The surface our nanobody covers is a mostly helical patch on a bulb-type lectin domain-containing protein from Pseudomonadota, with leucines and a tryptophan among polar and charged side chains.

Here is the target: MGYDVHITRKENWFDKCGPAIALDEWKALTQSDPHMRLDGYASAVVGDGHVLRIDSAGLAVWTAYTGGGGSDCNAWFDFRQGNVVVKNPDGEILRKMWQLAQLLEAKVQGDECEVYGADGHVIL

And the starting nanobody: QVQLAETGGGLVQPGGARTLSCAASESITSFNLLGWYRQAPGKPRELVAEINRKDDALYGDSLKGRFTISRDNAANTVNLQMNNLAPEDTALYYCNAMRLRSGKLYNYWGQGTQVTVSS

Backbone model:
């Protein structure tokens, strides 16, 4: 299992109580960024060319991400239960997460509750 | 409607320095992010620098160290100090201010100020 990083308003991302990001807020934010695309799904080629599709209402792609070889895949931002989650983000994605977090009045927190700063480094 | 006005552009020699300033028609403390973007002819607009209310700053690739963003709450300006300018820094520089209010993103842009680095 990879390592997830969360854009969250909660003290800890896994808290059952606390302020949540609304899906409408997330959608509005992605709509304002010309380098984000709100797909509402993810798809992948599996097996012998078979395509799987997974629907998620707030799933967005950061199309300017360069760490995946210049493609528009591999930088998926998934809305889950009042947070935005990225699996195993690199430094480029962590800096993008920080920018989005400022707009959402949120912070960037890893699975183990460490907090990431503007440059993609832990600040605790 | 928020208005942003950039100043400080112009022609500069390679290796030179320039400070851009952006004045806002509202208090700059009302925005979640303030920043500078640039666009060279035929290229996409790119992030130069952004700053939040706590003065944490994010810089575009390879610009940290040469460029410094700051804000002056008393003067109500966001400023970009640019050092060691090169021809590749030639672009139209835009002030940007963003905030989320009642679930809606407000995104404001200035008209831009041209910086031209001659050879």
């Amino acid at each position: 299992m990879g390592y997830d990083v969360h854009i969250t308003r909660k003290e800890n991302w896994f808290d059952k109580c606390g302020p949540a990001i609304a899906l409408d807020e997330w959608k509005a934010l992605t709509q304002s960024d010309p380098h984000m695309r709100l797909d509402g799904y993810a798809s992948a080629v599996v097996g012998d060319g078979h395509v799987l599709r997974i629907d998620s209402a707030g799933l967005a792609v950061w199309t300017a991400y360069t760490g995946g070889g210049g493609s528009d895949c591999n930088a998926w931002f998934d809305f889950r239960q009042g947070n935005v989650v990225v699996k195993n983000p690199d430094g480029e994605i962590l800096r993008k997460m920080w920018q989005l977090a400022q707009l959402l009045e949120a912070k960037v927190q890893g699975d183990e509750c460490e907090v990431y700063g503007a440059d993609g480094h832990v600040i605790l | 409607q928020v208005q942003l006005a950039e100043t400080g552009g112009g022609l500069v020699q390679p290796g030179g320095a320039r400070t851009l300033s952006c004045a806002a028609s509202e208090s700059i403390t009302s925005f979640n992010l303030l920043g500078w973007y640039r666009q060279a002819p035929g290229k996409p607009r790119e992030l130069v620098a952004e700053i939040n209310r706590k003065d944490d700053a994010l810089y575009g690739d390879s610009l940290k160290g040469r460029f410094t963003i700051s804000r002056d709450n008393a003067a109500n300006t966001v400023n970009l100090q640019m050092n060691n300018l090169a021809p590749e820094d030639t672009a139209l520089y835009y002030c940007n201010a963003m905030r989320l209010r009642s679930g809606k993103l407000y995104n404001y842009w200035g008209q831009g100020t041209q910086v031209t680095v001659s050879s």

Numbering is sequential along each chain, with no antibody scheme. Every structure and outcome here is computed, and none is confirmed by experiment.

Trial 1 brings three swaps to the binder: N32K, D56S and G103R. N32, in CDR1, hydrogen-bonds to the target's E105 and Q102 backbone, D56 in CDR2 rests on target W98, and G103 in CDR3 grazes target E25 and A28. Predicted affinity decreases sharply. K32 makes a salt bridge with E105, but the backbone bond goes, as does binder R53's bridge to E105. S56 stays on W98 and R103 meets E25. The lysine may be competing with R53.

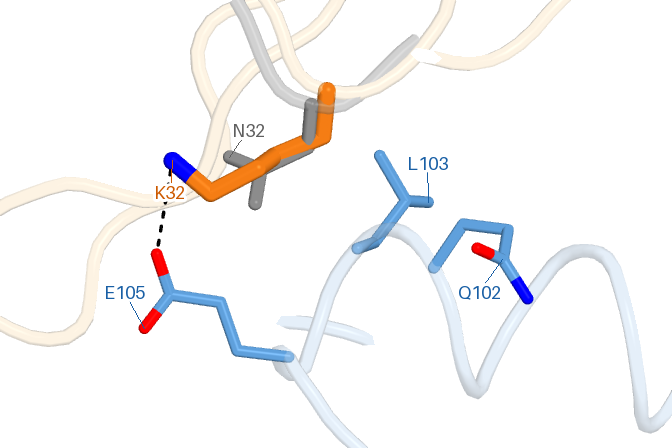
N32K by target Q102, L103 and E105, with the old side chain gray, the new one orange and target residues blue. In every panel, a dashed line is a polar contact in that particular model; some don't hold up in repeat predictions, and the text doesn't count them.

Trial 2 pairs G103R with L58V, where the CDR2 leucine lies against target R95 and W98. Computed binding goes down. R103 gains a salt bridge to target D24, but V58 reaches only target A118, and binder Y37 loses its hydrogen bond to target Q99. Valine may be too short here.

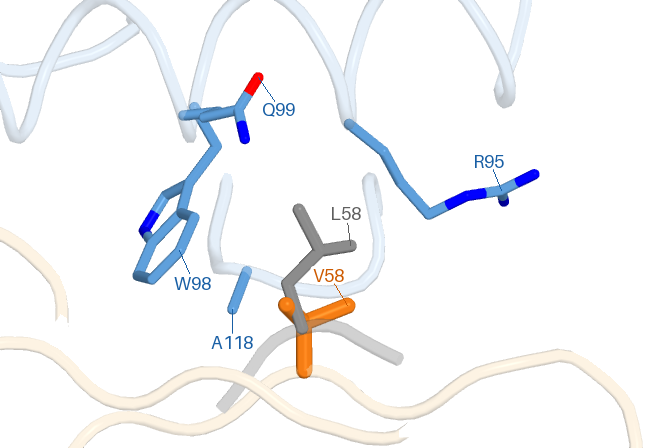
L58V with target R95, W98, Q99 and A118.

Trial 3 combines L58K with L33I, in CDR1, where leucine nestles among target W98, Q99, Q102 and L103. This design is far less likely to bind, by the model. No reliable pose emerges, so we can only suspect that altering both leucines disrupts the packing around W98.

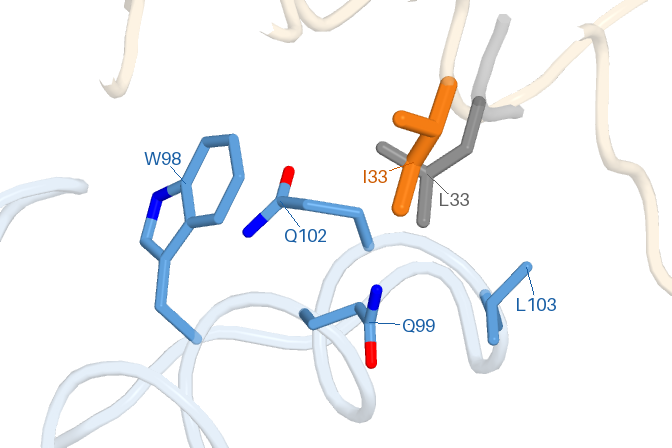
L33I with target W98, Q99, Q102 and L103.

Trial 4 is a single CDR3 swap, L105F, at a leucine touching target L29 and S32. The modelled interaction gets stronger, and this becomes the running best. F105 contacts target A28, L29 and L103, so the ring probably covers more of that nonpolar patch. That is despite the loss of R53's salt bridge and binder L100's contacts with target L103 and L104.

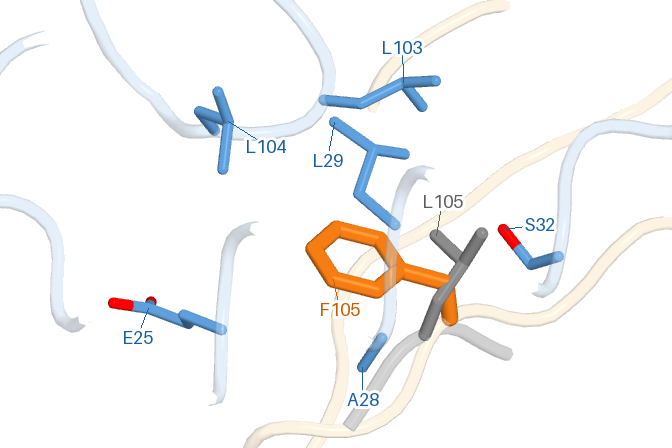
L105F with target E25, A28, L29, S32, L103 and L104.

Trial 5 applies L33G, L58T and Y59W. Both binder leucines touch target W98, while Y59 has no steady partner. Computed binding plunges, and the model cannot place the nanobody with confidence. Glycine removes a side chain and threonine is smaller and more polar, so lost packing is a plausible cause.

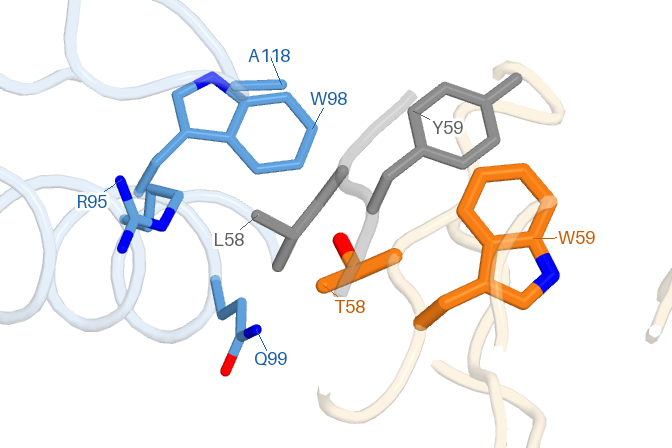
L58T and Y59W with target R95, W98, Q99 and A118.

In trial 6 we have D56T, L100F and F105Y. Binder D56 sits on target W98, L100 now on target E105, and F105 on the nonpolar patch. The modelled interaction gets much weaker. T56 keeps W98, F100 spreads over target E25, A28, L29, L103 and L104, and Y105 trades A28 for S32. R53's bridge returns as N32's bond to E105 goes. The contacts don't explain the drop, though the tyrosine hydroxyl may suit this patch poorly.

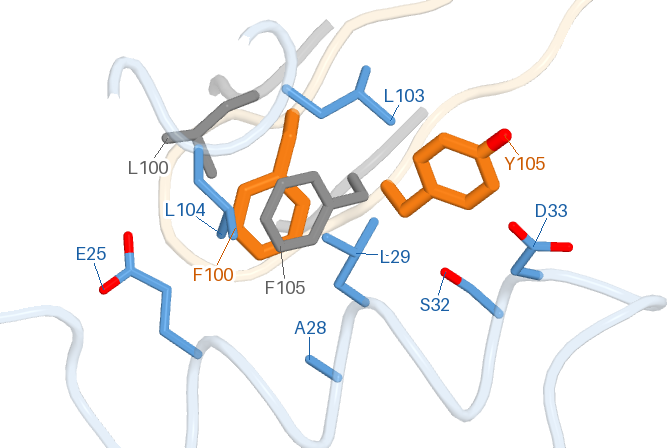
F105Y and L100F with target E25, A28, L29, S32, D33, L103 and L104.

Trial 7 takes L58V, at the leucine against target R95, W98 and Q99, with F105W, at the ring on target A28, L29 and L103. Predicted affinity decreases steeply, leaving no trustworthy pose. Valine may be too small, tryptophan too bulky, or both.

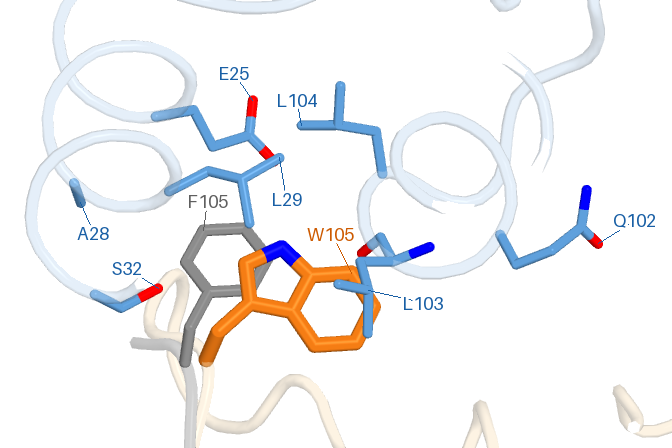
F105W laid onto the earlier design's pose, with target E25, A28, L29, S32, Q102, L103 and L104.

Trial 8 tries L58I at that same CDR2 leucine, plus L100M at the residue touching target E105. By the model, binding is much less likely. M100 moves to target L29, and I58 keeps only R95. Isoleucine branches closer to the backbone than leucine, which may spoil the fit.

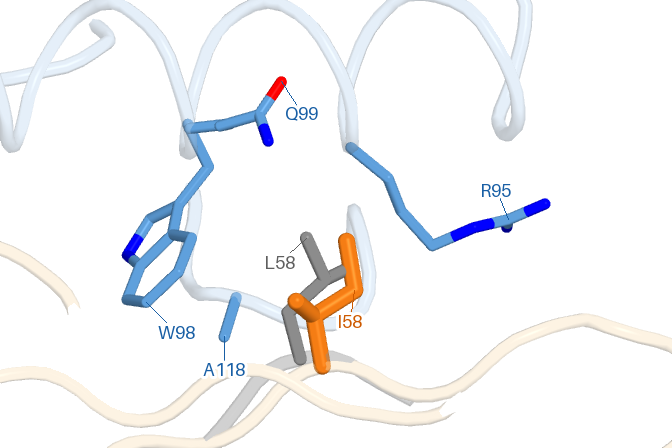
L58I with target R95, W98, Q99 and A118.

Trial 9 is D56E alone, lengthening the acidic side chain that rests on target W98. Computed binding stays about level, and the running best stands. E56 still touches W98, suggesting that exact length matters little here.

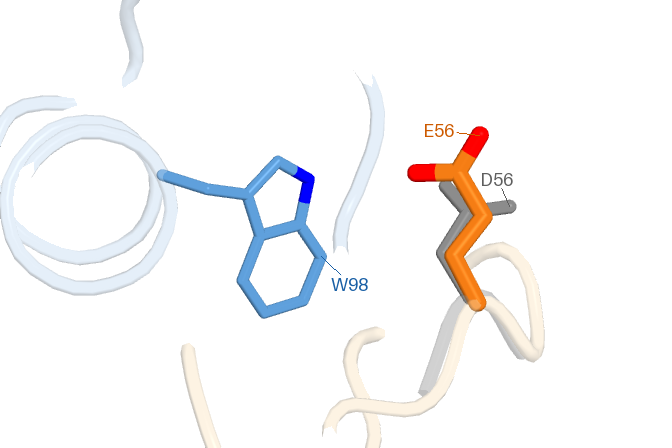
D56E with target W98.

Trial 10 groups L58I, Y59M and F105Y. Binder L58 touches target R95, W98 and Q99, Y59 nothing steadily, and F105 the nonpolar patch. There is a large decrease in predicted affinity. I58 exchanges Q99 for target A118, M59 finds no partner, Y105 keeps the phenylalanine's neighbours, and N32 loses its bond to target E105. These modest shifts leave the size of the loss unexplained.

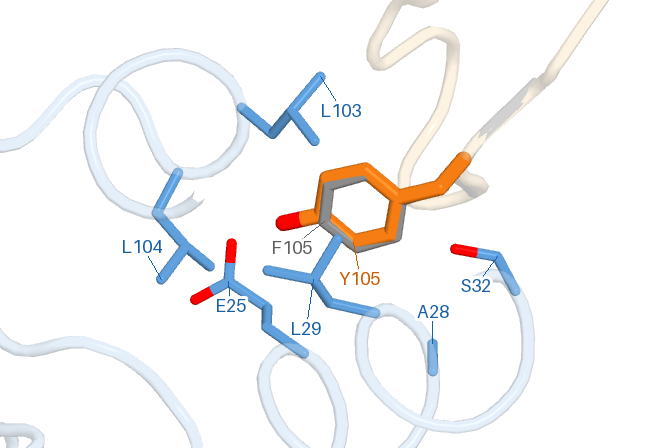
F105Y with target E25, A28, L29, S32, L103 and L104.

For trial 11, the swaps are L33M and N52Q. Binder L33 touches target W98, Q102 and L103, while N52, in CDR2, leans on W98 and hydrogen-bonds to Q102. The modelled interaction becomes far weaker, with no dependable pose. Both replacements are longer and may crowd this spot.

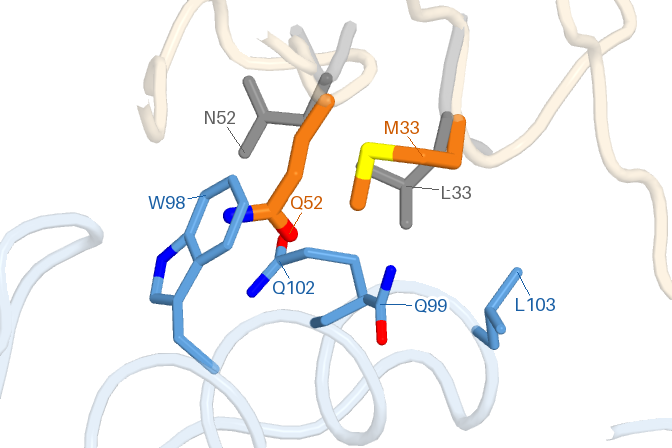
L33M and N52Q laid onto the earlier design's pose, with target W98, Q99, Q102 and L103.

Trial 12 introduces L33I, M98Y and F105P, at binder residues that all touch target L103. Computed binding goes down heavily, and the placement is again uncertain. Proline could distort CDR3, but either other swap might also be responsible.

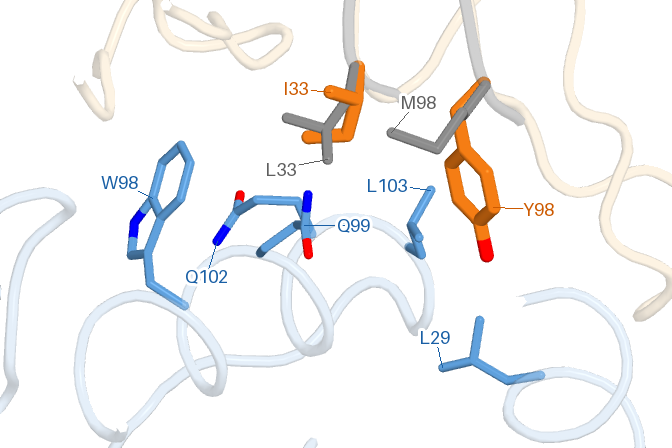
L33I and M98Y laid onto the earlier design's pose, with target L29, W98, Q99, Q102 and L103.

Trial 13 joins M98K and L100F in CDR3, where methionine contacts target L103 and leucine contacts target E105. Predicted affinity increases, and both swaps enter the running best. K98 still touches L103, and F100 covers target E25, A28, L29, L103 and L104, though N32 loses its bond to E105. That broad coverage is a likely contributor, but L100F also appeared in unsuccessful trial 6, so its companions seem to matter.

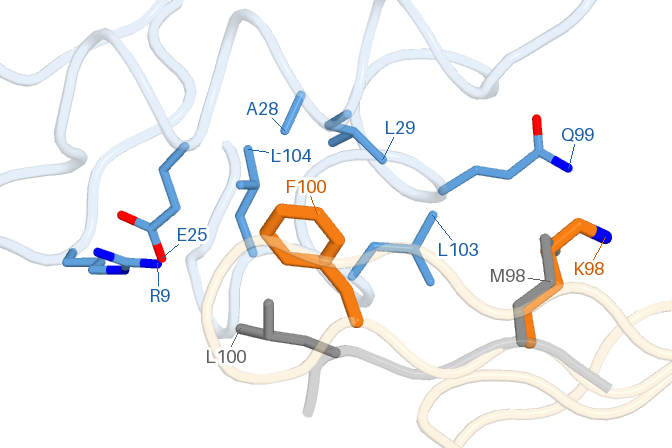
L100F and M98K with target R9, E25, A28, L29, Q99, L103 and L104.

Trial 14 makes L58K and F105H. Binder L58 now touches target R95, W98, Q99 and A118, and F105 touches target L29, S32 and L103. The model finds this design far less likely to bind and settles on no firm pose. Lysine may be repelled by R95, and histidine may be too polar beside leucines.

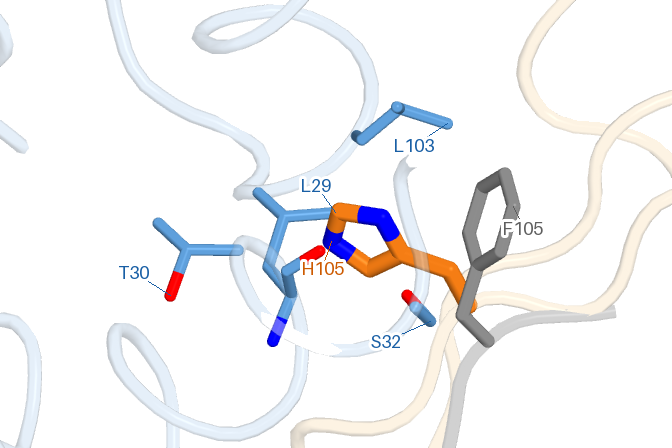
F105H laid onto the earlier design's pose, with target L29, T30, S32 and L103.

Trial 15 carries R101K, G103L and F105L. Binder R101 has no steady partner, G103 just brushes target A28, and F105 lies on target L29, S32 and L103. Computed binding goes up, giving a new running best. K101 remains unpartnered, the binder's new L103 settles against target D24 and E25, and its L105 keeps target S32 and L103. Binder D56 leaves W98, while N52 packs against Q102. Added surface at binder position 103 may help, and with F100 present a second ring may be unnecessary, but no swap is isolated.

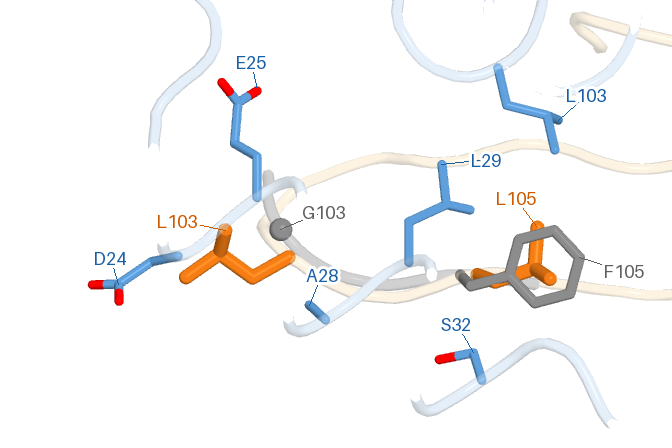
F105L and G103L with target D24, E25, A28, L29, S32 and L103.

That design is the overall best, with a confidently modelled interface and predicted binding far stronger than at the start. It carries M98K, L100F, R101K and G103L, with position 105 back to leucine.

Its sequence is: QVQLAETGGGLVQPGGARTLSCAASESITSFNLLGWYRQAPGKPRELVAEINRKDDALYGDSLKGRFTISRDNAANTVNLQMNNLAPEDTALYYCNAKRFKSLKLYNYWGQGTQVTVSS

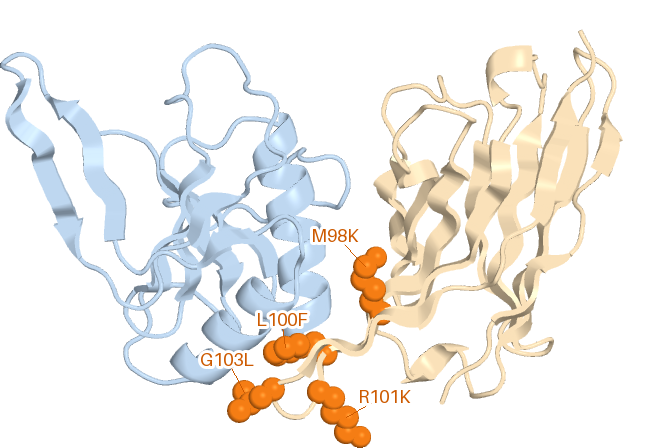
The whole final complex, target pale blue and binder pale orange, with side chains that differ from the start as orange spheres.

So what does this target want? The predictions favor leucines at binder positions 33 and 58, packed around target W98 and Q99. Every design replacing either does worse, though always with other swaps present. Around them, they favor keeping the binder's polar partners: N32 and N52 for target Q102, E50 for Q99, R53 for E105 and D61 for R95. Binder position 56 accepts either acidic residue.

In CDR3, the predictions favor nonpolar side chains: phenylalanine at 100 over target A28, L29, L103 and L104, leucine at 103, and leucine or phenylalanine at 105, depending on its neighbours. Judging from combined swaps, they disfavor tyrosine, tryptophan, histidine or proline at binder position 105, lysine at 32, and arginine at 103, even when it forms a salt bridge.